# Editing a minibinder against an excisionase family protein

The target is an excisionase family DNA binding protein from Victivallis, and the binder is an 86-residue helical miniprotein.

Target sequence: MLLTPEEIKVVKDFLAPAVKNGLLDGRRLNELLKLAASGGESRPEVPEKLYTVKEAAELLGCHPKSIFRYIREGWLGVIKISARSTRIPRTALELFISVK

Starting design: SSERMMRAPLIMIEFLLRGKESARKEFVRIMTKLIKLGVHDEAADVLIEENRKYVESGDYGEEGFQKAFEKTLKKLAKVLEAAEAQ

The predicted pose of the binder on its target:
Amino acid sequence: MLLTPEEIKVVKDFLAPAVKNGLLDGRRLNELLKLAASGGESRPEVPEKLYTVKEAAELLGCHPKSIFRYIREGWLGVIKISARSTRIPRTALELFISVK
Amino acid sequence: SSERMMRAPLIMIEFLLRGKESARKEFVRIMTKLIKLGVHDEAADVLIEENRKYVESGDYGEEGFQKAFEKTLKKLAKVLEAAEAQ
């Protein structure tokens, strides 16, 4: 699923004062929005990959404890597919890397 | 406060990527009005605070996510209502 141009505009406009005041890096915000938009010619039939905590830790080069801490602190988005099954969407990882 | 503000774009994008269509449309509607009224900081605080509550709840399933998004929308609507009353 991709952000519409209207949704991108709302995010940019809402955060514009924070960018102007130096509270957010505008370059990183634009990179995040570009990733979320995926350029309209991306492959929509390819499902979004869901990573296990172990896979996410390997991709980020950190201990799984750090993944749980990032989740707890609100830096890393997650999906639970069951009470014991935590998954990290590919887009959540990409967004995290972009703001880090 | 600047650290808290760095989380806001992640929260907004996640809501828009994972939210149900009706909730996403409502989010755009409310945020457009909040932008026009210039209440960015108060609205950003709502986004960050409600995300913290969601994370602490541990209810990260799809229902838990949609519930958190709807709760955030309700709080943002209250900010809008208060701003419009002034």

All structures and binding effects here come from computation, not measurement.

The binder's first helix lies across a hydrophobic surface that includes target L15, L24, L32, W75 and L95. Its second and third helices flank target F14, while binder R24 forms a salt bridge with target E7. Farther along, binder Y60 makes a backbone hydrogen bond with target K80.

## 1. M6V and E62D

M6, in the first helix, rests against target L24; E62, in the fourth, has no lasting contact. Set against the starting design, the pair is predicted to bind less well. The binder shifts and V6 meets target W75 instead. Valine's shorter reach may matter, but the edits cannot be separated.

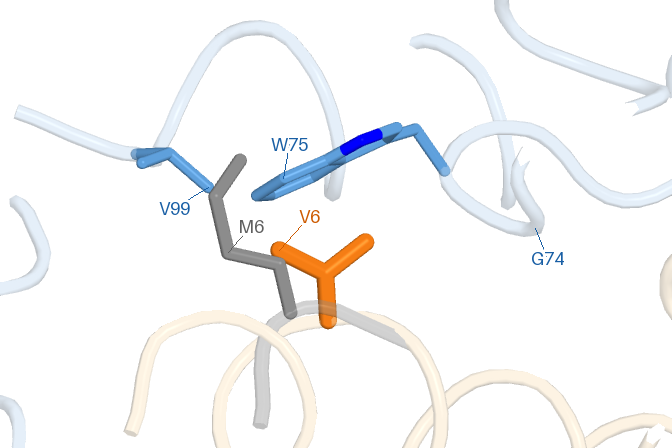
M6V near target G74, W75 and V99, with the old binder overlaid on the new pose, the old side chain gray, the new orange and target residues blue. Each close-up shows one of several predicted models, with close polar atoms joined by dashes; a bond that most other predictions lack is treated as absent in the text.

## 2. E14K

E14, in the first helix, only grazes target G77 and V78. Versus the starting design, lysine is predicted to bind worse. K14 lies against G77, while binder P9 loses target L24 and L32. The reversed charge may suit this spot poorly.

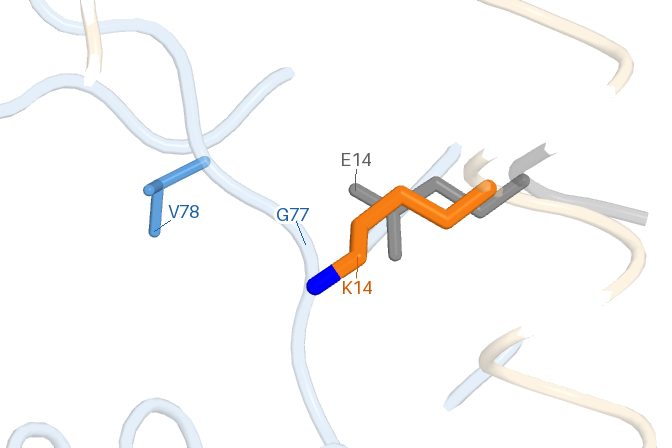
E14K beside target G77 and V78.

## 3. P9A

P9 sits within the first helix, touching target L15, L24, L29 and L32. The edit makes the predicted hold far tighter. A9 touches target F14 and L15, and binder M5 and A8 also reach F14. Alanine restores the backbone NH that proline lacks, probably letting a more regular helix settle against the target. P9A is carried forward.

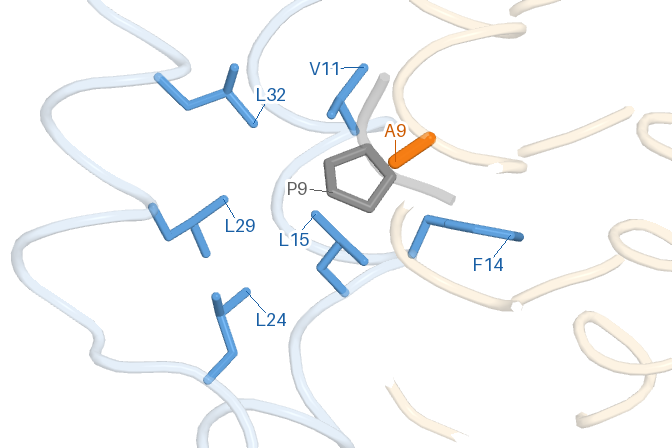
P9A among target V11, F14, L15, L24, L29 and L32.

## 4. E26K

E26, in the second helix, makes no sustained contact with the target. Predicted affinity stays about level with the best design so far. K26 is equally uninvolved, which likely explains why reversing the charge matters little. The edit is not kept.

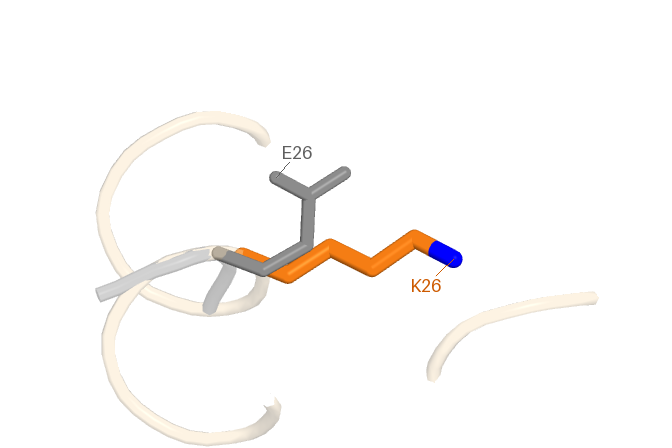
E26K, with no target residue close enough to be drawn.

## 5. R24F

R24, in the second helix, touches target M1 and pairs with target E7. Compared with the best design so far, predicted binding is far weaker. F24 merely brushes E7. An uncharged ring cannot replace the salt bridge, the likely source of the loss, so arginine stays.

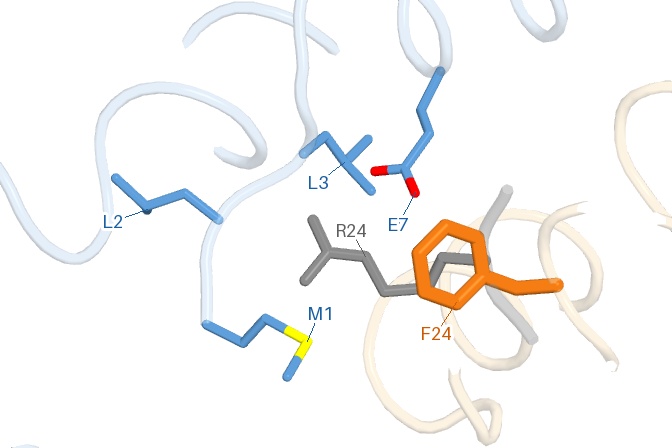
R24F near target M1, L2, L3 and E7.

## 6. L10I

L10, in the first helix, nestles against target W75 and L95. Versus the best design so far, isoleucine is expected to bind worse. I10 keeps W75 but loses L95. Branching next to the backbone seems to fit this hydrophobic site less well, and leucine remains.

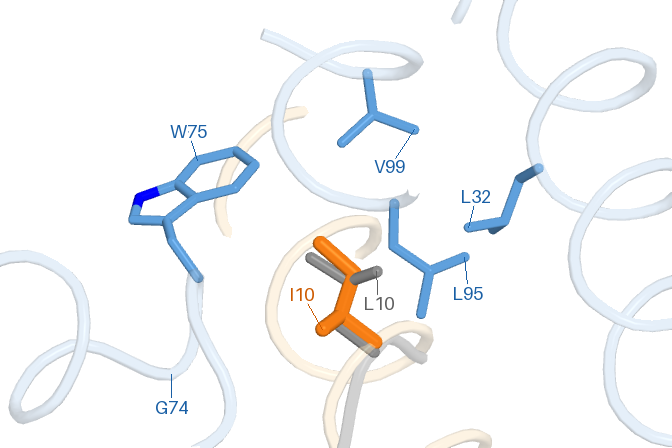
L10I among target L32, G74, W75, L95 and V99.

## 7. I11M

I11, in the first helix, lies against target G74. With methionine, the modelled hold is far looser. M11 still touches G74, but binder N51 loses its hydrogen bonds to the backbone of target I71 and R72. The longer side chain may disturb the fit around this loop, so the edit is dropped.

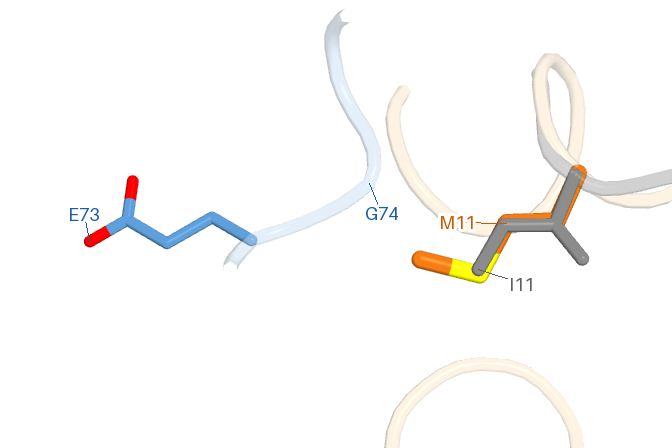
I11M beside target E73 and G74.

## 8. L10A and Y54E

L10 contacts target W75 and L95, while Y54, in the third helix, skims target V78. Predicted affinity falls far below that of the best design so far. The binder shifts, A10 scarcely reaches L95, and E54 has no lasting partner. Lost hydrophobic bulk is a plausible cause, though either edit could be responsible. Neither is kept.

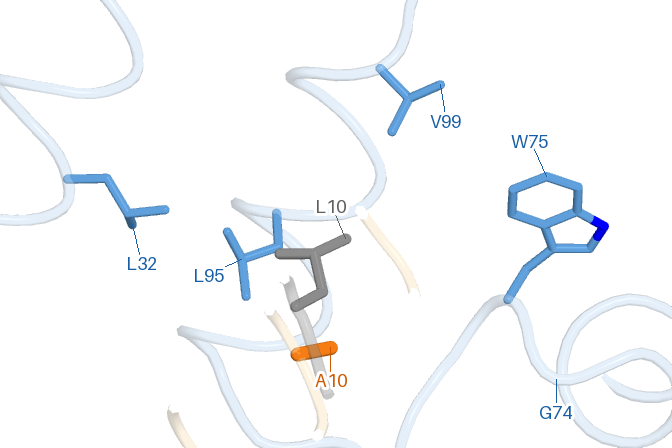
L10A among target L32, G74, W75, L95 and V99.

## 9. A8F and R18K

In the first helix, A8 touches target F14 and R18 touches target I79. Set against the best design so far, the pair is predicted to be far inferior. F8 still meets F14, and K18 hydrogen-bonds to the backbone of target V78. Binder M5 and A9 lose F14, suggesting crowding by the new ring, but the lysine may contribute too. Both are discarded.

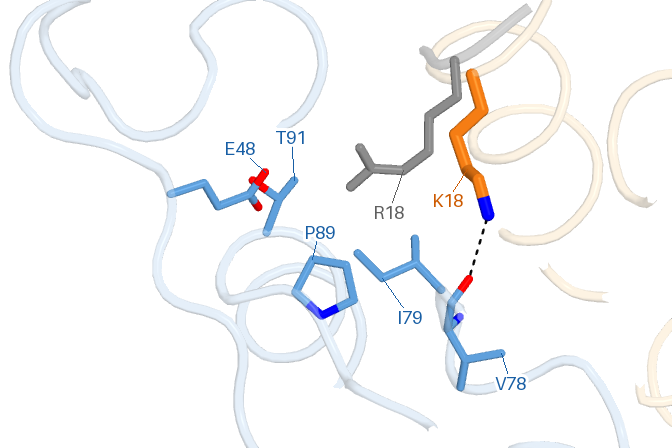
R18K near target E48, V78, I79, P89 and T91.

## 10. N51R

N51, in the third helix, hydrogen-bonds to the backbone of target I71 and R72. Versus the best design so far, arginine is predicted to bind better. R51 bonds to the backbone of target I71 and L76 and lies along G74, while binder E14 gains a bond to the backbone of target V78. Arginine's length and multiple donors probably let it span the carbonyls where this target helix ends. N51R joins P9A.

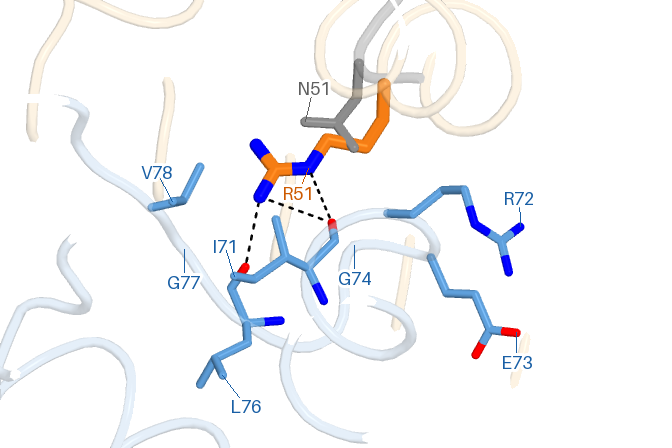
N51R beside target I71, R72, G74 and L76.

## 11. R52K

R52, in the third helix, leans on target R72. The predicted hold becomes neither tighter nor looser. K52 makes only glancing contact with R72, suggesting that this meeting of like charges adds little. Arginine stays.

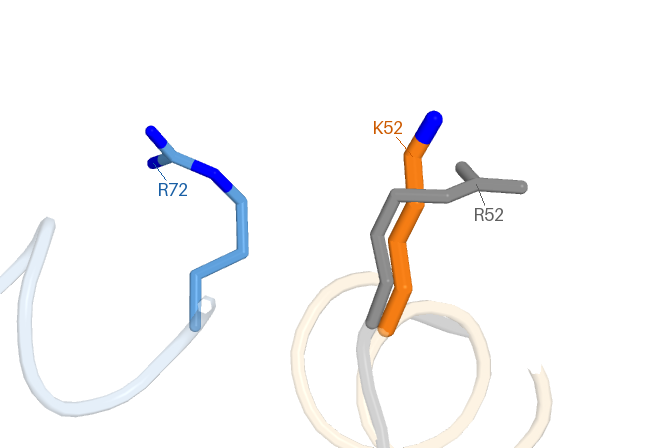
R52K beside target R72.

## 12. E56Q

E56, late in the third helix, also touches target R72. Computed affinity is about that of the best design so far. Q56 loses the contact; despite the opposite charges, the original pairing was apparently dispensable. The edit is not carried forward.

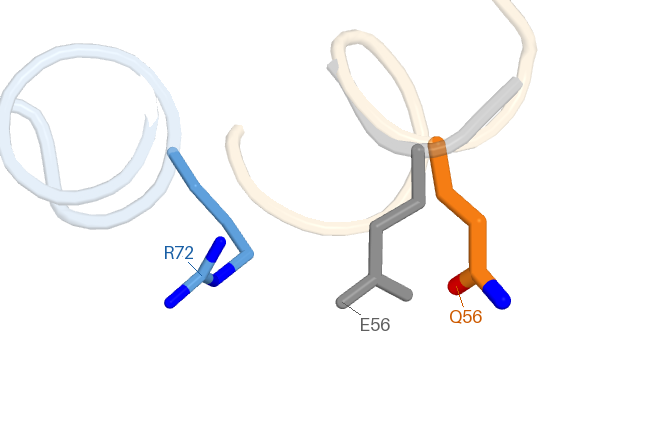
E56Q beside target R72.

## 13. R18Y

R18 now hydrogen-bonds to the backbone of target V78 and touches target I79. Compared with the best design so far, tyrosine gives weaker predicted binding. Y18 bonds to target E48 instead, and binder Y60 loses its backbone bond to target K80. The new bond seemingly cannot make up for those lost along this strand, so R18 remains.

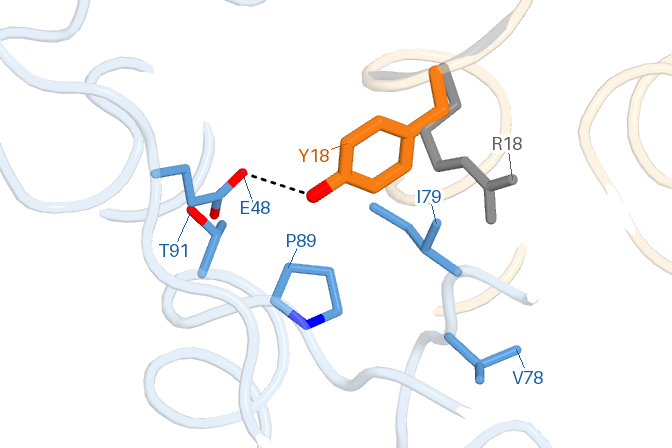
R18Y near target E48, V78 and I79.

## 14. L17Q and E21P

L17, in the first helix, touches target L3; E21, at the start of the second, has no lasting contact. Versus the best design so far, the pair is predicted to bind better. Q17 hydrogen-bonds to the backbone of target A36, while P21 stays clear of the target. Binder R24 gains a bond to the backbone of target L2, and binder Y54 engages target K80. Glutamine's bond may help, as may proline's stiffening of a helix start, but neither is tested alone. Both are carried forward.

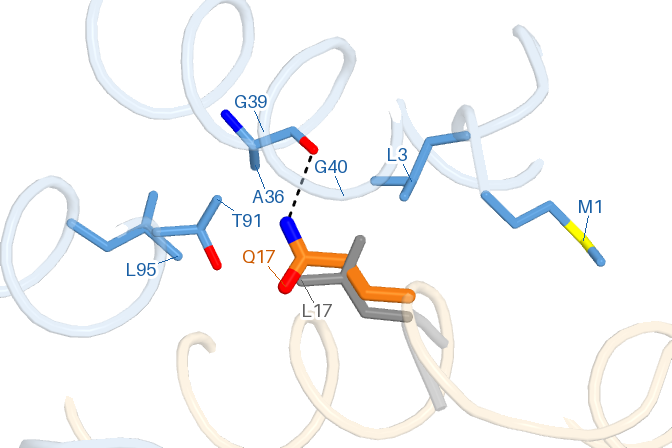
L17Q near target M1, L3, A36, T91 and L95.

## 15. L10W and A43V

L10 rests on target W75, and A43, in the third helix, grazes target F14. Together the edits make the modelled hold far looser. V43 meets F14 more fully, but W10 trades W75 for target G77 and A92, and binder M6 loses target L32, W75 and V99. Tryptophan may be too bulky here, though the valine could share the blame. Neither is kept.

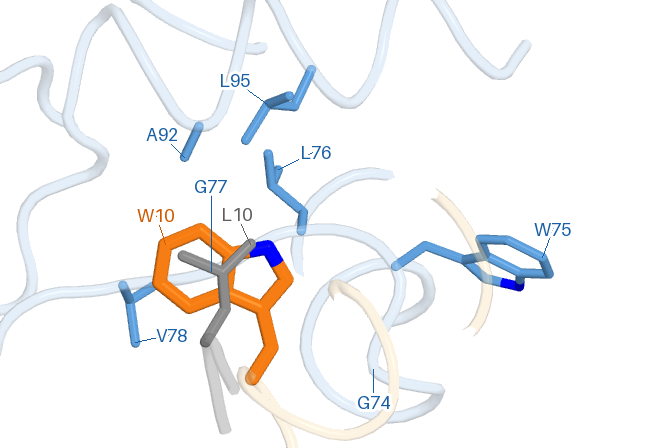
L10W near target W75, G77, A92 and L95.

## 16. R51Y

R51 hydrogen-bonds to the backbone of target I71 and L76. Predicted affinity drops far below that of the best design so far. Y51 touches target G74 but makes neither bond, and binder E14 loses target G77 and V78. As with the earlier gain from arginine, well-placed donors seem to count for more than bulk. R51 stays.

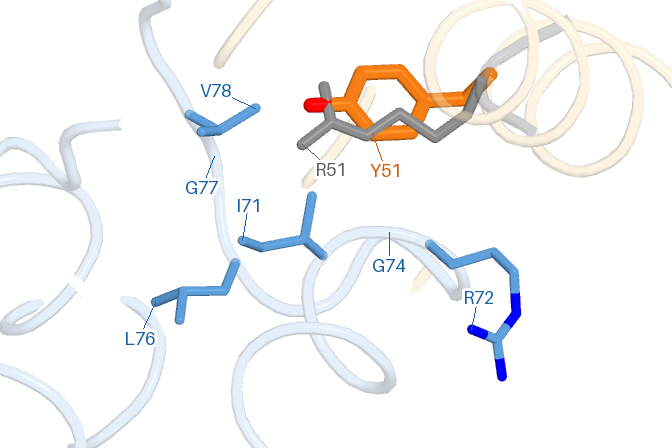
R51Y beside target I71, G74 and L76.

## 17. E14D

Binder E14 now lies against target G77 and hydrogen-bonds to the backbone of target V78. Set against the best design so far, aspartate is predicted to be far inferior. D14 hardly reaches G77, and binder R51 loses its bonds to target I71 and L76. Taken with the lysine result, this suggests that both glutamate's charge and its length matter. E14 stays.

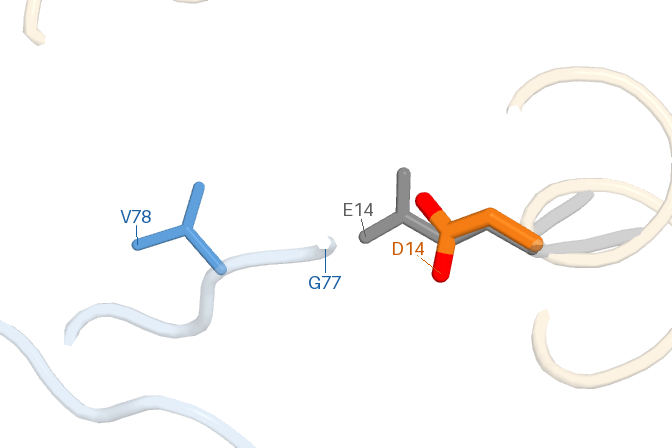
E14D beside target G77 and V78.

## 18. L10I and Y54F

L10 touches target W75, while Y54 lies against target K80 and bonds to it through the binder's backbone. Versus the best design so far, the pair is expected to bind far worse. I10 keeps W75, but F54 disengages, and binder V55 and S57 lose their backbone bonds to K80. L10I was already unfavorable alone in an earlier setting, so the missing hydroxyl's share is uncertain. Both edits are dropped.

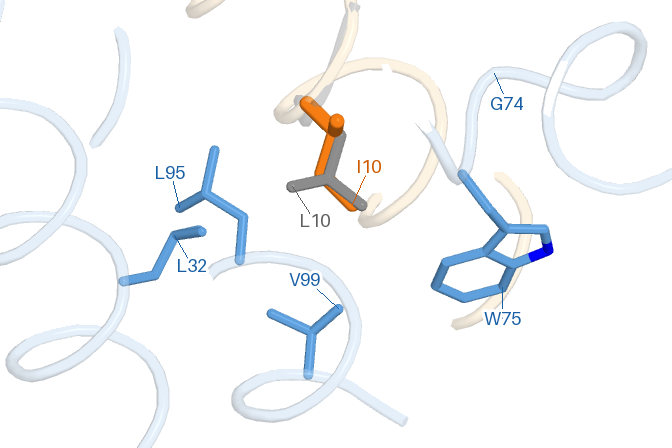
L10I near target L32, G74, W75, L95 and V99.

## The best design

Design 14 is the best overall. It carries P9A, L17Q, E21P and N51R, and is predicted to bind far better than the start, with a confidently modelled interface.

Final sequence: SSERMMRAALIMIEFLQRGKPSARKEFVRIMTKLIKLGVHDEAADVLIEERRKYVESGDYGEEGFQKAFEKTLKKLAKVLEAAEAQ

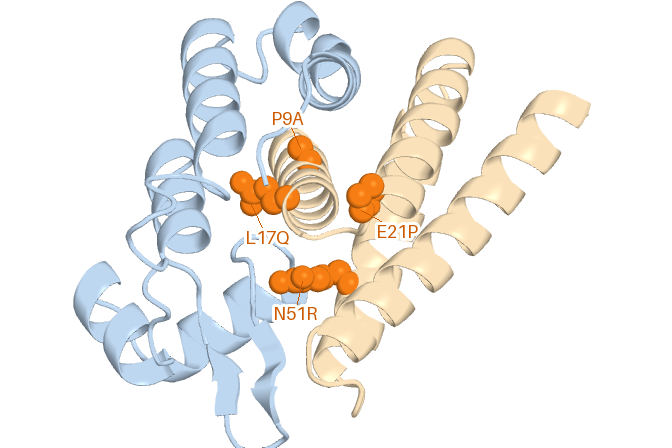
The whole final complex, with the target pale blue, the binder pale orange and side chains that differ from the start as orange spheres.

## What this target wants

The predictions favor a regular first helix with a fitted hydrophobic face: alanine at binder position 9 near target F14 and L15, leucine at 10 against target W75, and isoleucine at 11 against target G74. Binder M6 and M12 extend this face.

Around it, they favor long polar side chains. Binder R24 pairs with target E7, while binder E14, R18 and R51 reach exposed backbone at target I71, L76 and V78. Binder Q17 and P21 are favored as a pair, and the binder's stretch from Y54 to G61 holds target K80, largely through backbone bonds.

Binder positions 26, 52 and 56 tolerate the edits tried. The predictions argue against proline at 9, isoleucine at 10, methionine at 11, lysine or aspartate at 14, and aromatic rings in place of the arginines at 18, 24 and 51.